User: The target is low molecular weight phosphotyrosine protein phosphatase from Dikarya.

Target sequence: MSLKISVLFVCLGNICRSPMAEAVFRDEVQKAGVSDHFDIIDSCGTGAWHVGNLPDPRTVDVLTANGIYTEHLARKLKLTDFKKFDYVFAMDRSNLQNIKRVCPSDAKTQVALFGDYGSTGVSKIVEDPYYGGDDGFQLCYEQLVDFSRNFIQKVVR

Starting nanobody, numbered sequentially: QVQLQESGGGTVQPGGSLKLSCSAAPERSIYAYAMGWFRQAPGQEREFVAGISHLGRKTYYADSVKGRFTISRDNAMNAVYLQMNSVKAEDTAVYYCAATQSGIGLEKRENYAYWGQGTQVTVSS

Here is the predicted structure of the unmutated complex.
Amino acid sequence: MSLKISVLFVCLGNICRSPMAEAVFRDEVQKAGVSDHFDIIDSCGTGAWHVGNLPDPRTVDVLTANGIYTEHLARKLKLTDFKKFDYVFAMDRSNLQNIKRVCPSDAKTQVALFGDYGSTGVSKIVEDPYYGGDDGFQLCYEQLVDFSRNFIQKVVR
Amino acid sequence: QVQLQESGGGTVQPGGSLKLSCSAAPERSIYAYAMGWFRQAPGQEREFVAGISHLGRKTYYADSVKGRFTISRDNAMNAVYLQMNSVKAEDTAVYYCAATQSGIGLEKRENYAYWGQGTQVTVSS
């Protein structure tokens, strides 16, 4: 019996950054041929404003331009997530603080910034692109590819 | 902002078939949207007919059309279709194509932000 890793990506609204992180990570796992090392790959938000919504059209545009498709609907972070997931990754430091505020003291879950896996010269913070132009979404995509590849390399022997 | 245009309306005999098309302007891909067809007869409120998820894997139908109408989408052609079979006089209406960013409640008119101009379907013998 092999141990499988479950990974959860978290941002504020779960329409821009964390659905992109989820989709990119799933794609990188498939491209690396290591799908059998992972169980649940998902995303959620610290807020509930967009629950039930598709990802932001700009997130979908960047993903589809790279051949990546998602059926994710926005949802809020739940206490049961700390029982289901081995890793809970924040997009920025505000996300990280909000996750840590609700994380049970006895949880075995690793809660961290996803950018902690970033290459030298790549910003660790995935900035919220919601109010910016389309370039912000492309930058997020590039960061998330880098973080995903490095994380996979580190946790898959 | 997605701009939608319906086509394919016309007159059809009861029991006949008609295919409606909804084209989105090329500036905005419909991949990001769930899509729906609504209809409005004179003196009636606009009612849900059919809905389809953004990847096309889930479809929804009003009870009045289930088994007779089929919604489909071709995201490469930036288009949504409504195949109307075994049409009835009660199907006479203006048919509207609409787009939503919601992944749930595709039957609810209030979830749709973008609408076409409508195309008339008349079922008469």

Advisor: All structures and binding changes here are computed predictions, not laboratory measurements.

User: How would L to R at position 55 alter the binder's engagement with the target?

Advisor: It weakens predicted engagement. The binder's L55, in CDR2, rests against target Y69 and E71, while arginine yields no reliable pose. Leucine's compact, greasy shape may matter more here than a charge complementary to E71.

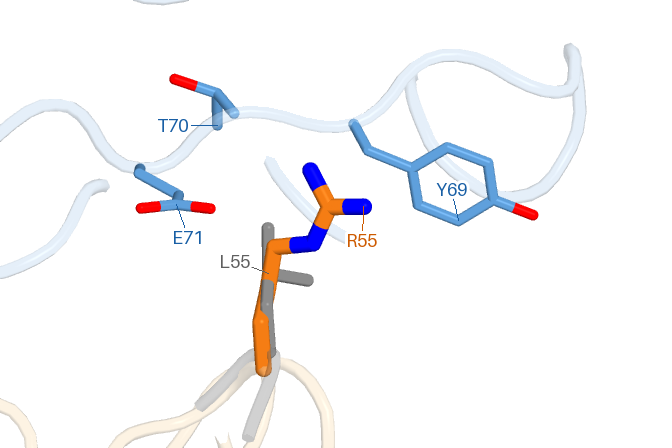
L to R at position 55 beside target Y69, T70 and E71, with the old side chain gray, the new one orange and target residues blue. In every panel, a dashed line is a polar contact in that particular model; the text goes by what most predictions agree on, which may be fewer bonds.

User: Is R to Y at position 57 expected to enhance or reduce affinity?

Advisor: It is expected to reduce it. The binder's R57, in CDR2, lies against target E71 and forms a salt bridge with it. Tyrosine leaves the docking uncertain, plausibly because it cannot pair charges.

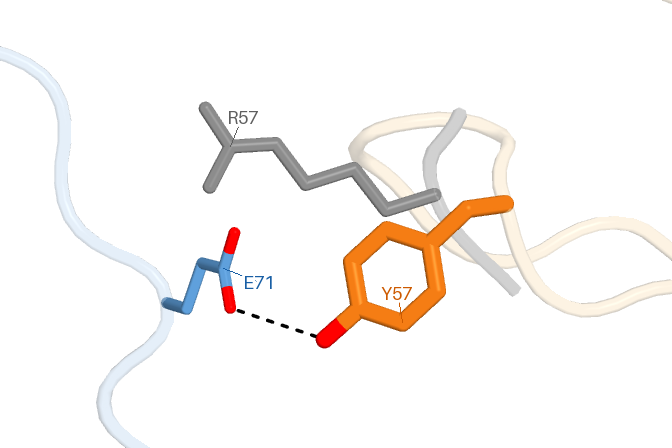
R to Y at position 57, with target E71.

User: Classify binding with H to Y at position 54: increased, decreased or unchanged?

Advisor: Greatly decreased, by prediction. The binder's H54, in CDR2, touches target L54 and E71 and hydrogen-bonds to the backbone of T70. No dependable pose emerges with tyrosine, which may be too long for that bond.

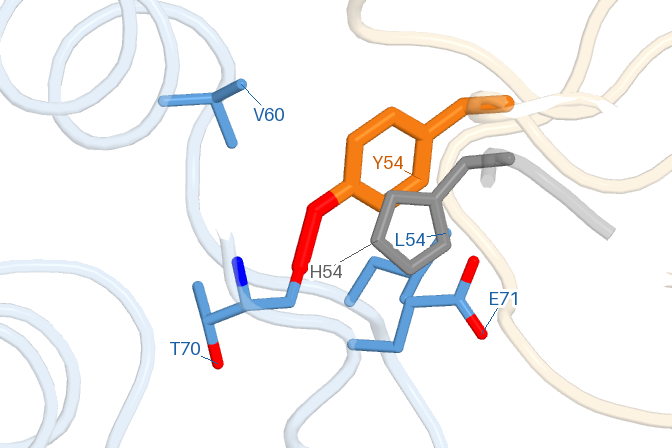
H to Y at position 54, with target L54, V60, T70 and E71.

User: Suppose A to W at position 32 is present. Is this a poorer binder?

Advisor: Yes, a much poorer one in the model. The binder's A32, in CDR1, nestles against the helical target residues P57 and V60. Tryptophan cannot be placed with confidence, suggesting too little room.

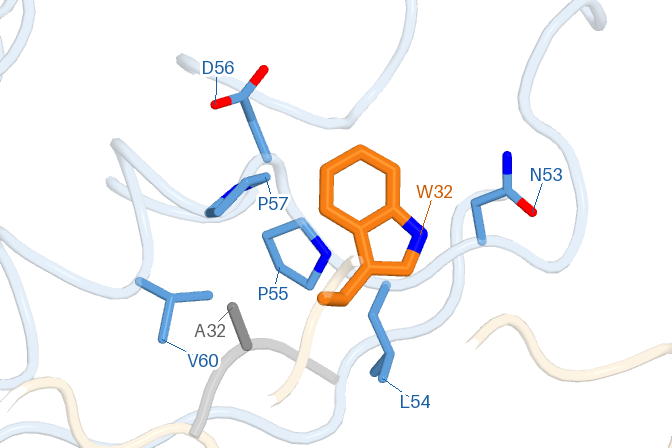
A to W at position 32, with target L54, P57, V60 and neighbors.

User: Would ordering Y to I at position 31 plus Q to R at position 101 give me a better binder?

Advisor: Yes, a better one is predicted, and it becomes the best design so far. In CDR1, Y31 contacts target T64 and Y69, whereas isoleucine keeps only Y69. In CDR3, arginine preserves Q101's backbone pairing with target L54 and its contact with P57, adding another hydrogen bond to L54's backbone. This variant alone cannot show which change helps.

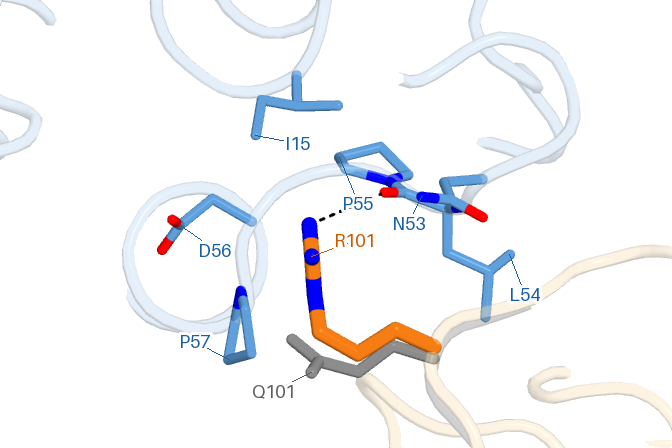
Q to R at position 101, with target L54, P57 and neighbors.

User: Does Y to F at position 33 plus G to R at position 103 weaken or strengthen the grip?

Advisor: The pair sharply weakens the predicted grip. The binder's Y33, in CDR1, leans on target P57, and G103, in CDR3, hydrogen-bonds backbone to backbone with target G52. The variant has no trustworthy pose. Arginine might crowd that close approach, but the lost tyrosine hydroxyl could also matter.

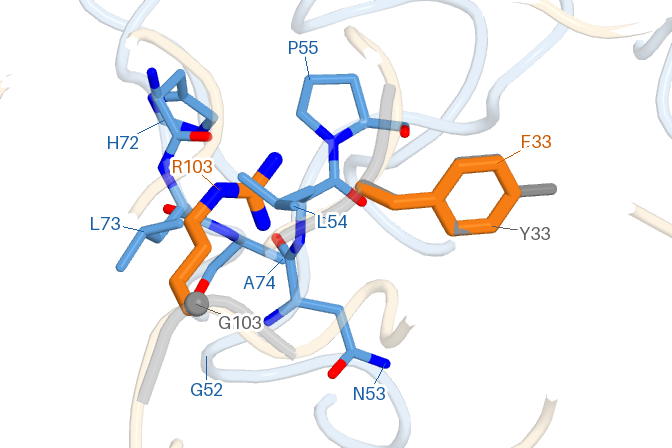
G to R at position 103 and Y to F at position 33, laid onto the earlier design's pose, with target G52, L54, L73 and neighbors.

User: How would R to Y at position 28 plus R to P at position 57 affect engagement?

Advisor: They weaken modelled engagement. The binder's R28, in CDR1, forms a salt bridge with target D61, while tyrosine finds no lasting contact. Proline only grazes target E71, losing that salt bridge too. Either loss could be responsible.

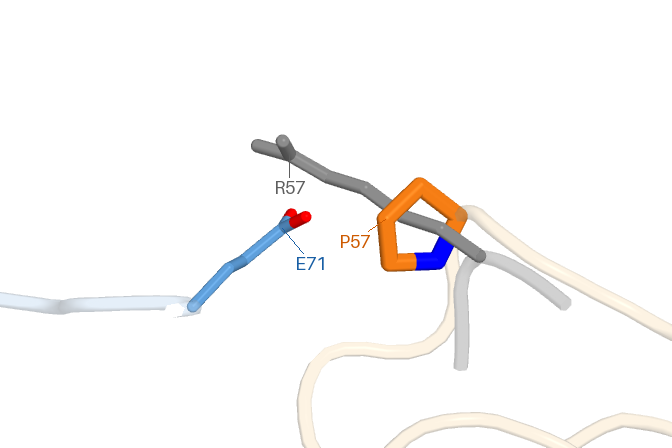
R to P at position 57, with target E71.

User: Should A to M at position 32 raise or lower affinity?

Advisor: It is expected to lower it greatly. Alanine's fit against target P57 and V60 gives way to an uncertain pose. Even flexible methionine seems, like tryptophan, too large.

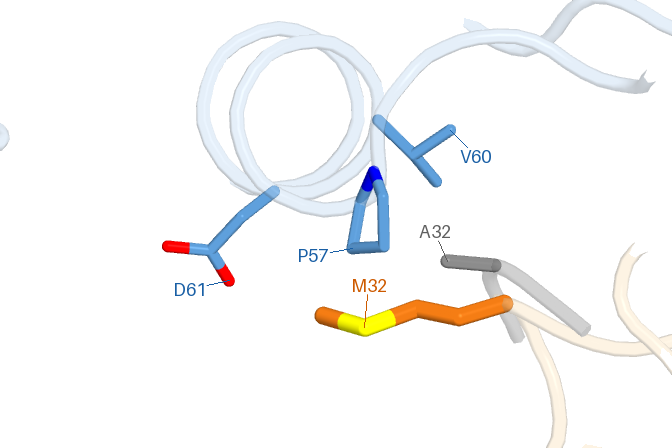
A to M at position 32, with target P57, V60 and D61.

User: How would you classify the effect of G to A at position 103?

Advisor: Predicted binding is greatly decreased. Glycine bonds to the backbone of target G52, but alanine gives no reliable pose. The loop may need glycine's tiny size or its freedom to adopt unusual backbone angles.

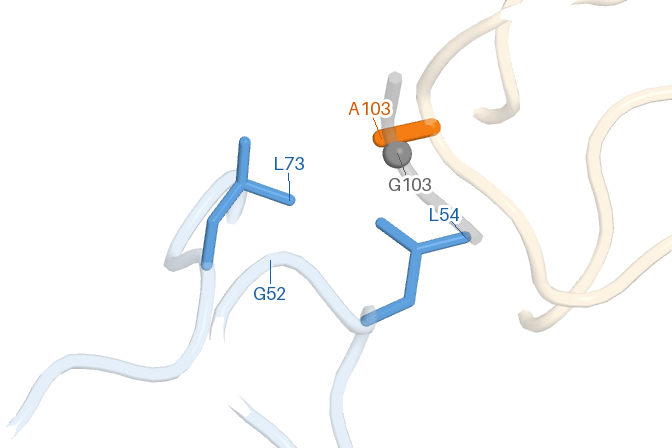
G to A at position 103, with target G52, L54 and L73.

User: Suppose we make R to Q at position 101. Does the binder get poorer?

Advisor: No, it is predicted to improve, making this the best design so far. Glutamine gives up arginine's extra hydrogen bond but keeps the backbone pairing with target L54 and the contact with P57. The binder's I104 also now meets target G52. Only I31 differs from the start, so it accounts for the gain over that design, though its contacts do not explain why.

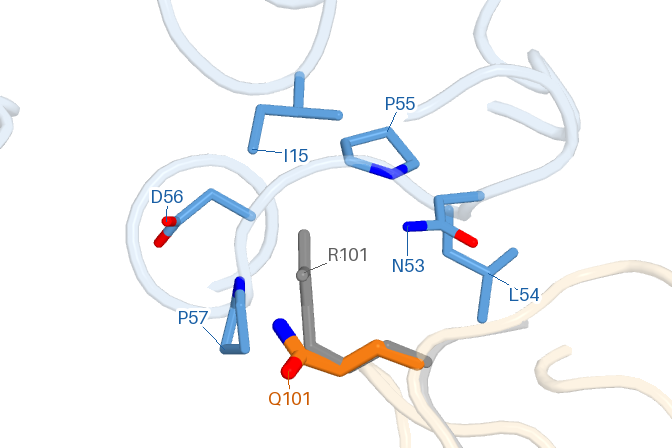
R to Q at position 101, with target L54, P57 and neighbors.

User: Would ordering R to Y at position 28 by itself get me a better binder?

Advisor: No, a worse one by prediction. The salt bridge to target D61 disappears, and tyrosine makes no persistent contact in its place. That charge pair appears valuable in its own right.

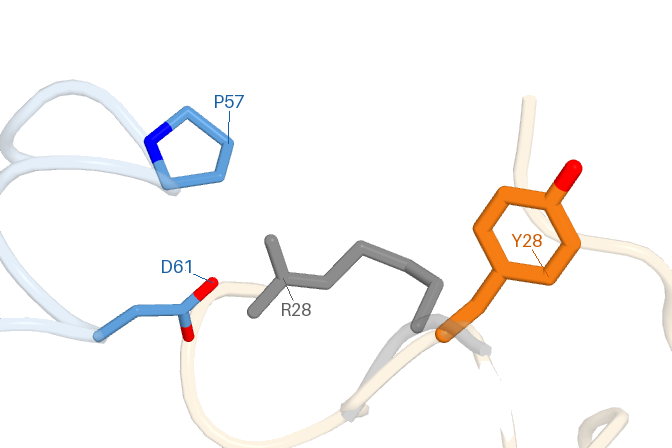
R to Y at position 28, with target P57 and D61.

User: Does G to D at position 103 loosen or tighten the grip?

Advisor: It loosens the computed grip considerably. Glycine's backbone bond to target G52 gives way to an unresolved pose. Since neutral alanine also fares badly, charge is probably not the whole problem.

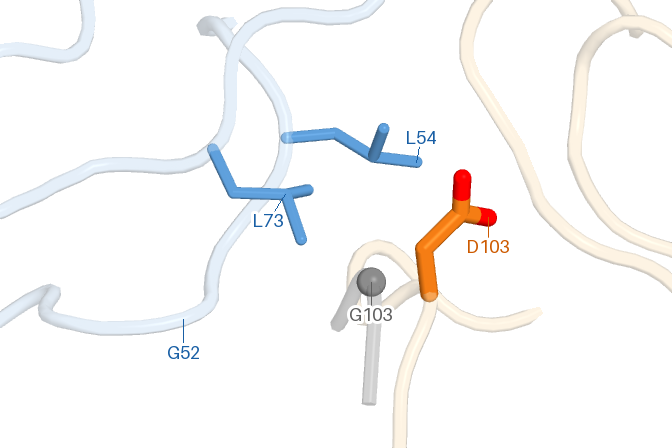
G to D at position 103, with target G52, L54 and L73.

User: What would G to T at position 103 do to engagement?

Advisor: It greatly weakens predicted engagement. No convincing pose replaces the one pairing glycine with target G52. Branched threonine restricts the backbone, which likely suits this spot poorly.

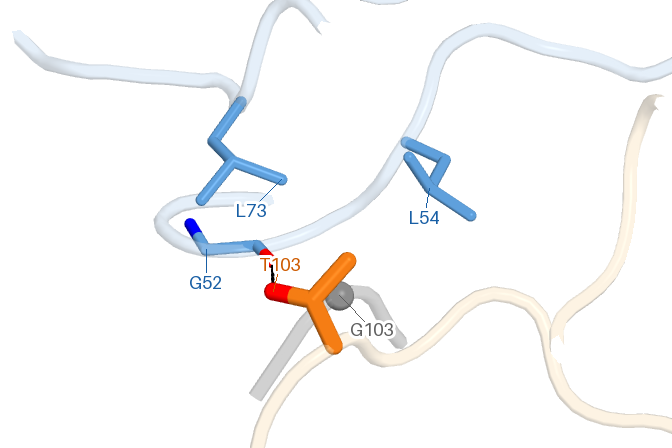
G to T at position 103, with target G52, L54 and L73.

User: Is S to P at position 102 likely to enhance or reduce affinity?

Advisor: A large reduction is expected. The binder's S102, in CDR3, only brushes target G52, N53 and L54, yet proline leaves the docking in doubt. Its rigid ring may distort the backbone bonds made by Q101 and G103 on either side.

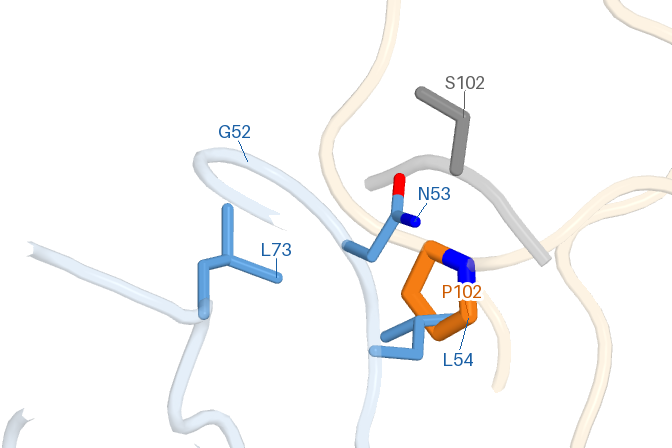
S to P at position 102, laid onto the earlier design's pose, with target G52, N53, L54 and L73.

User: With L to F at position 55, is binding increased, decreased or unchanged?

Advisor: Greatly decreased in the model. Leucine fits against target Y69 and E71, whereas phenylalanine has no dependable pose. Both are hydrophobic, so shape seems to matter.

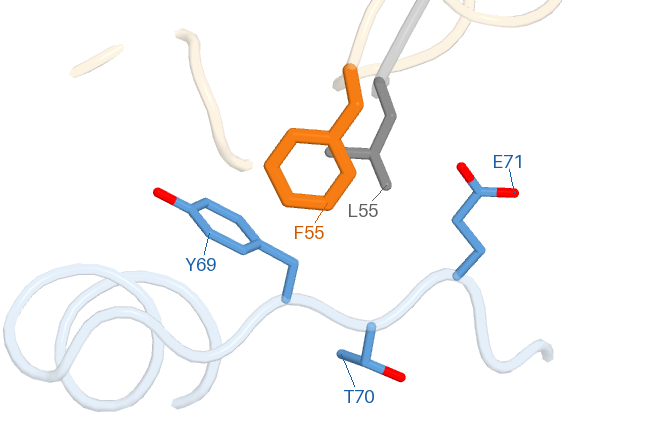
L to F at position 55, with target Y69, T70 and E71.

User: Suppose H to N at position 54 is present. Is the binder poorer?

Advisor: No, it is predicted to be better, and this is now the best design so far. Like histidine, asparagine touches target L54 and hydrogen-bonds to the backbone of T70. The unchanged contacts do not explain the gain, though a smaller donor may fit more comfortably, consistent with tyrosine's poor showing.

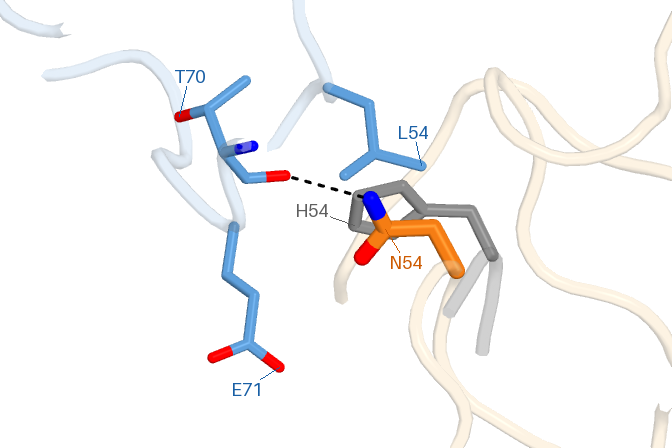
H to N at position 54, with target L54, T70 and E71.

User: Would ordering G to S at position 103 give me a better binder?

Advisor: No, a far worse one is predicted. Serine keeps the backbone bond to target G52 and even adds contact with target L73, so the contacts do not account for the drop. As with the other replacements, a side chain here may strain the loop.

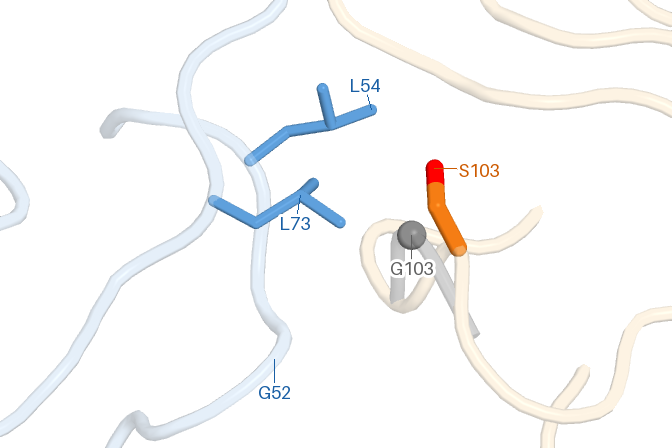
G to S at position 103, with target G52, L54 and L73.

User: Does S to D at position 53 plus L to I at position 55 weaken or strengthen the grip?

Advisor: Together they greatly weaken the modelled grip. The binder's S53, in CDR2, has no stable target contact, while aspartate puts a negative charge near target E71. Isoleucine retains leucine's contact with E71 but loses Y69. Repulsion and lost packing may both contribute.

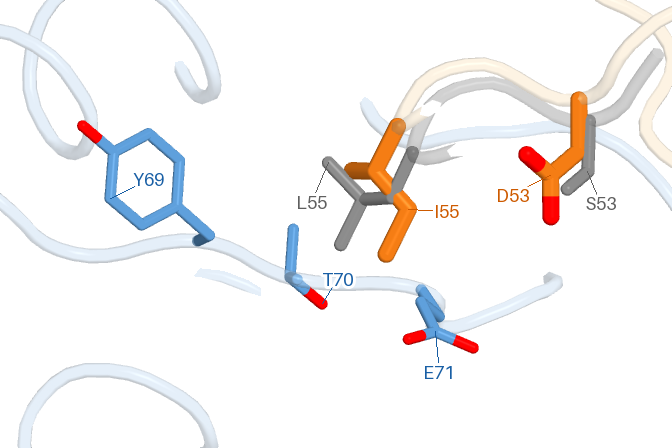
L to I at position 55 and S to D at position 53, with target Y69, T70 and E71.

User: Which design is best overall, and what does this target want?

Advisor: The best carries Y to I at position 31 and H to N at position 54. It is predicted to bind far better than the start, with a confidently modelled interface.

Its sequence: QVQLQESGGGTVQPGGSLKLSCSAAPERSIIAYAMGWFRQAPGQEREFVAGISNLGRKTYYADSVKGRFTISRDNAMNAVYLQMNSVKAEDTAVYYCAATQSGIGLEKRENYAYWGQGTQVTVSS

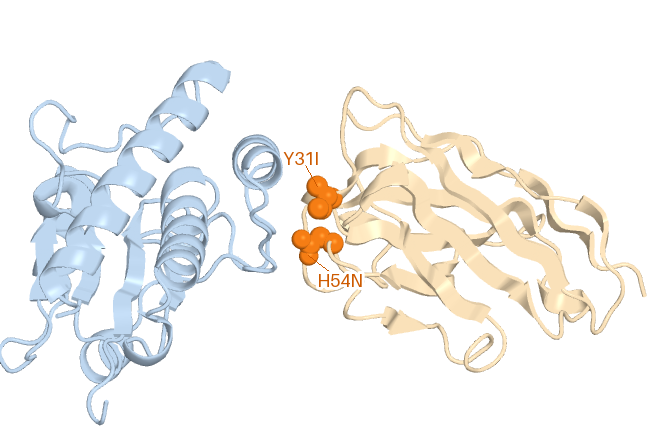
The final complex, with the target pale blue, the binder pale orange and side chains differing from the start as orange spheres.

The predictions favor binder arginines at 28 and 57, pairing with target D61 and E71. They favor isoleucine at 31 and leucine at 55 against target Y69, little alanine at 32 against P57 and V60, and a compact hydrogen-bond donor, asparagine, at 54 for the backbone of T70. The binder's Y33 also rests on target P57, though it is never changed alone. In CDR3, they favor glutamine at 101 and glycine at 103, whose backbones pair with target L54 and G52.

They argue against bulk at binder positions 32 and 54, arginine or phenylalanine at 55, proline at 102, any side chain at 103, losing the salt bridges and, less certainly, negative charge near target E71.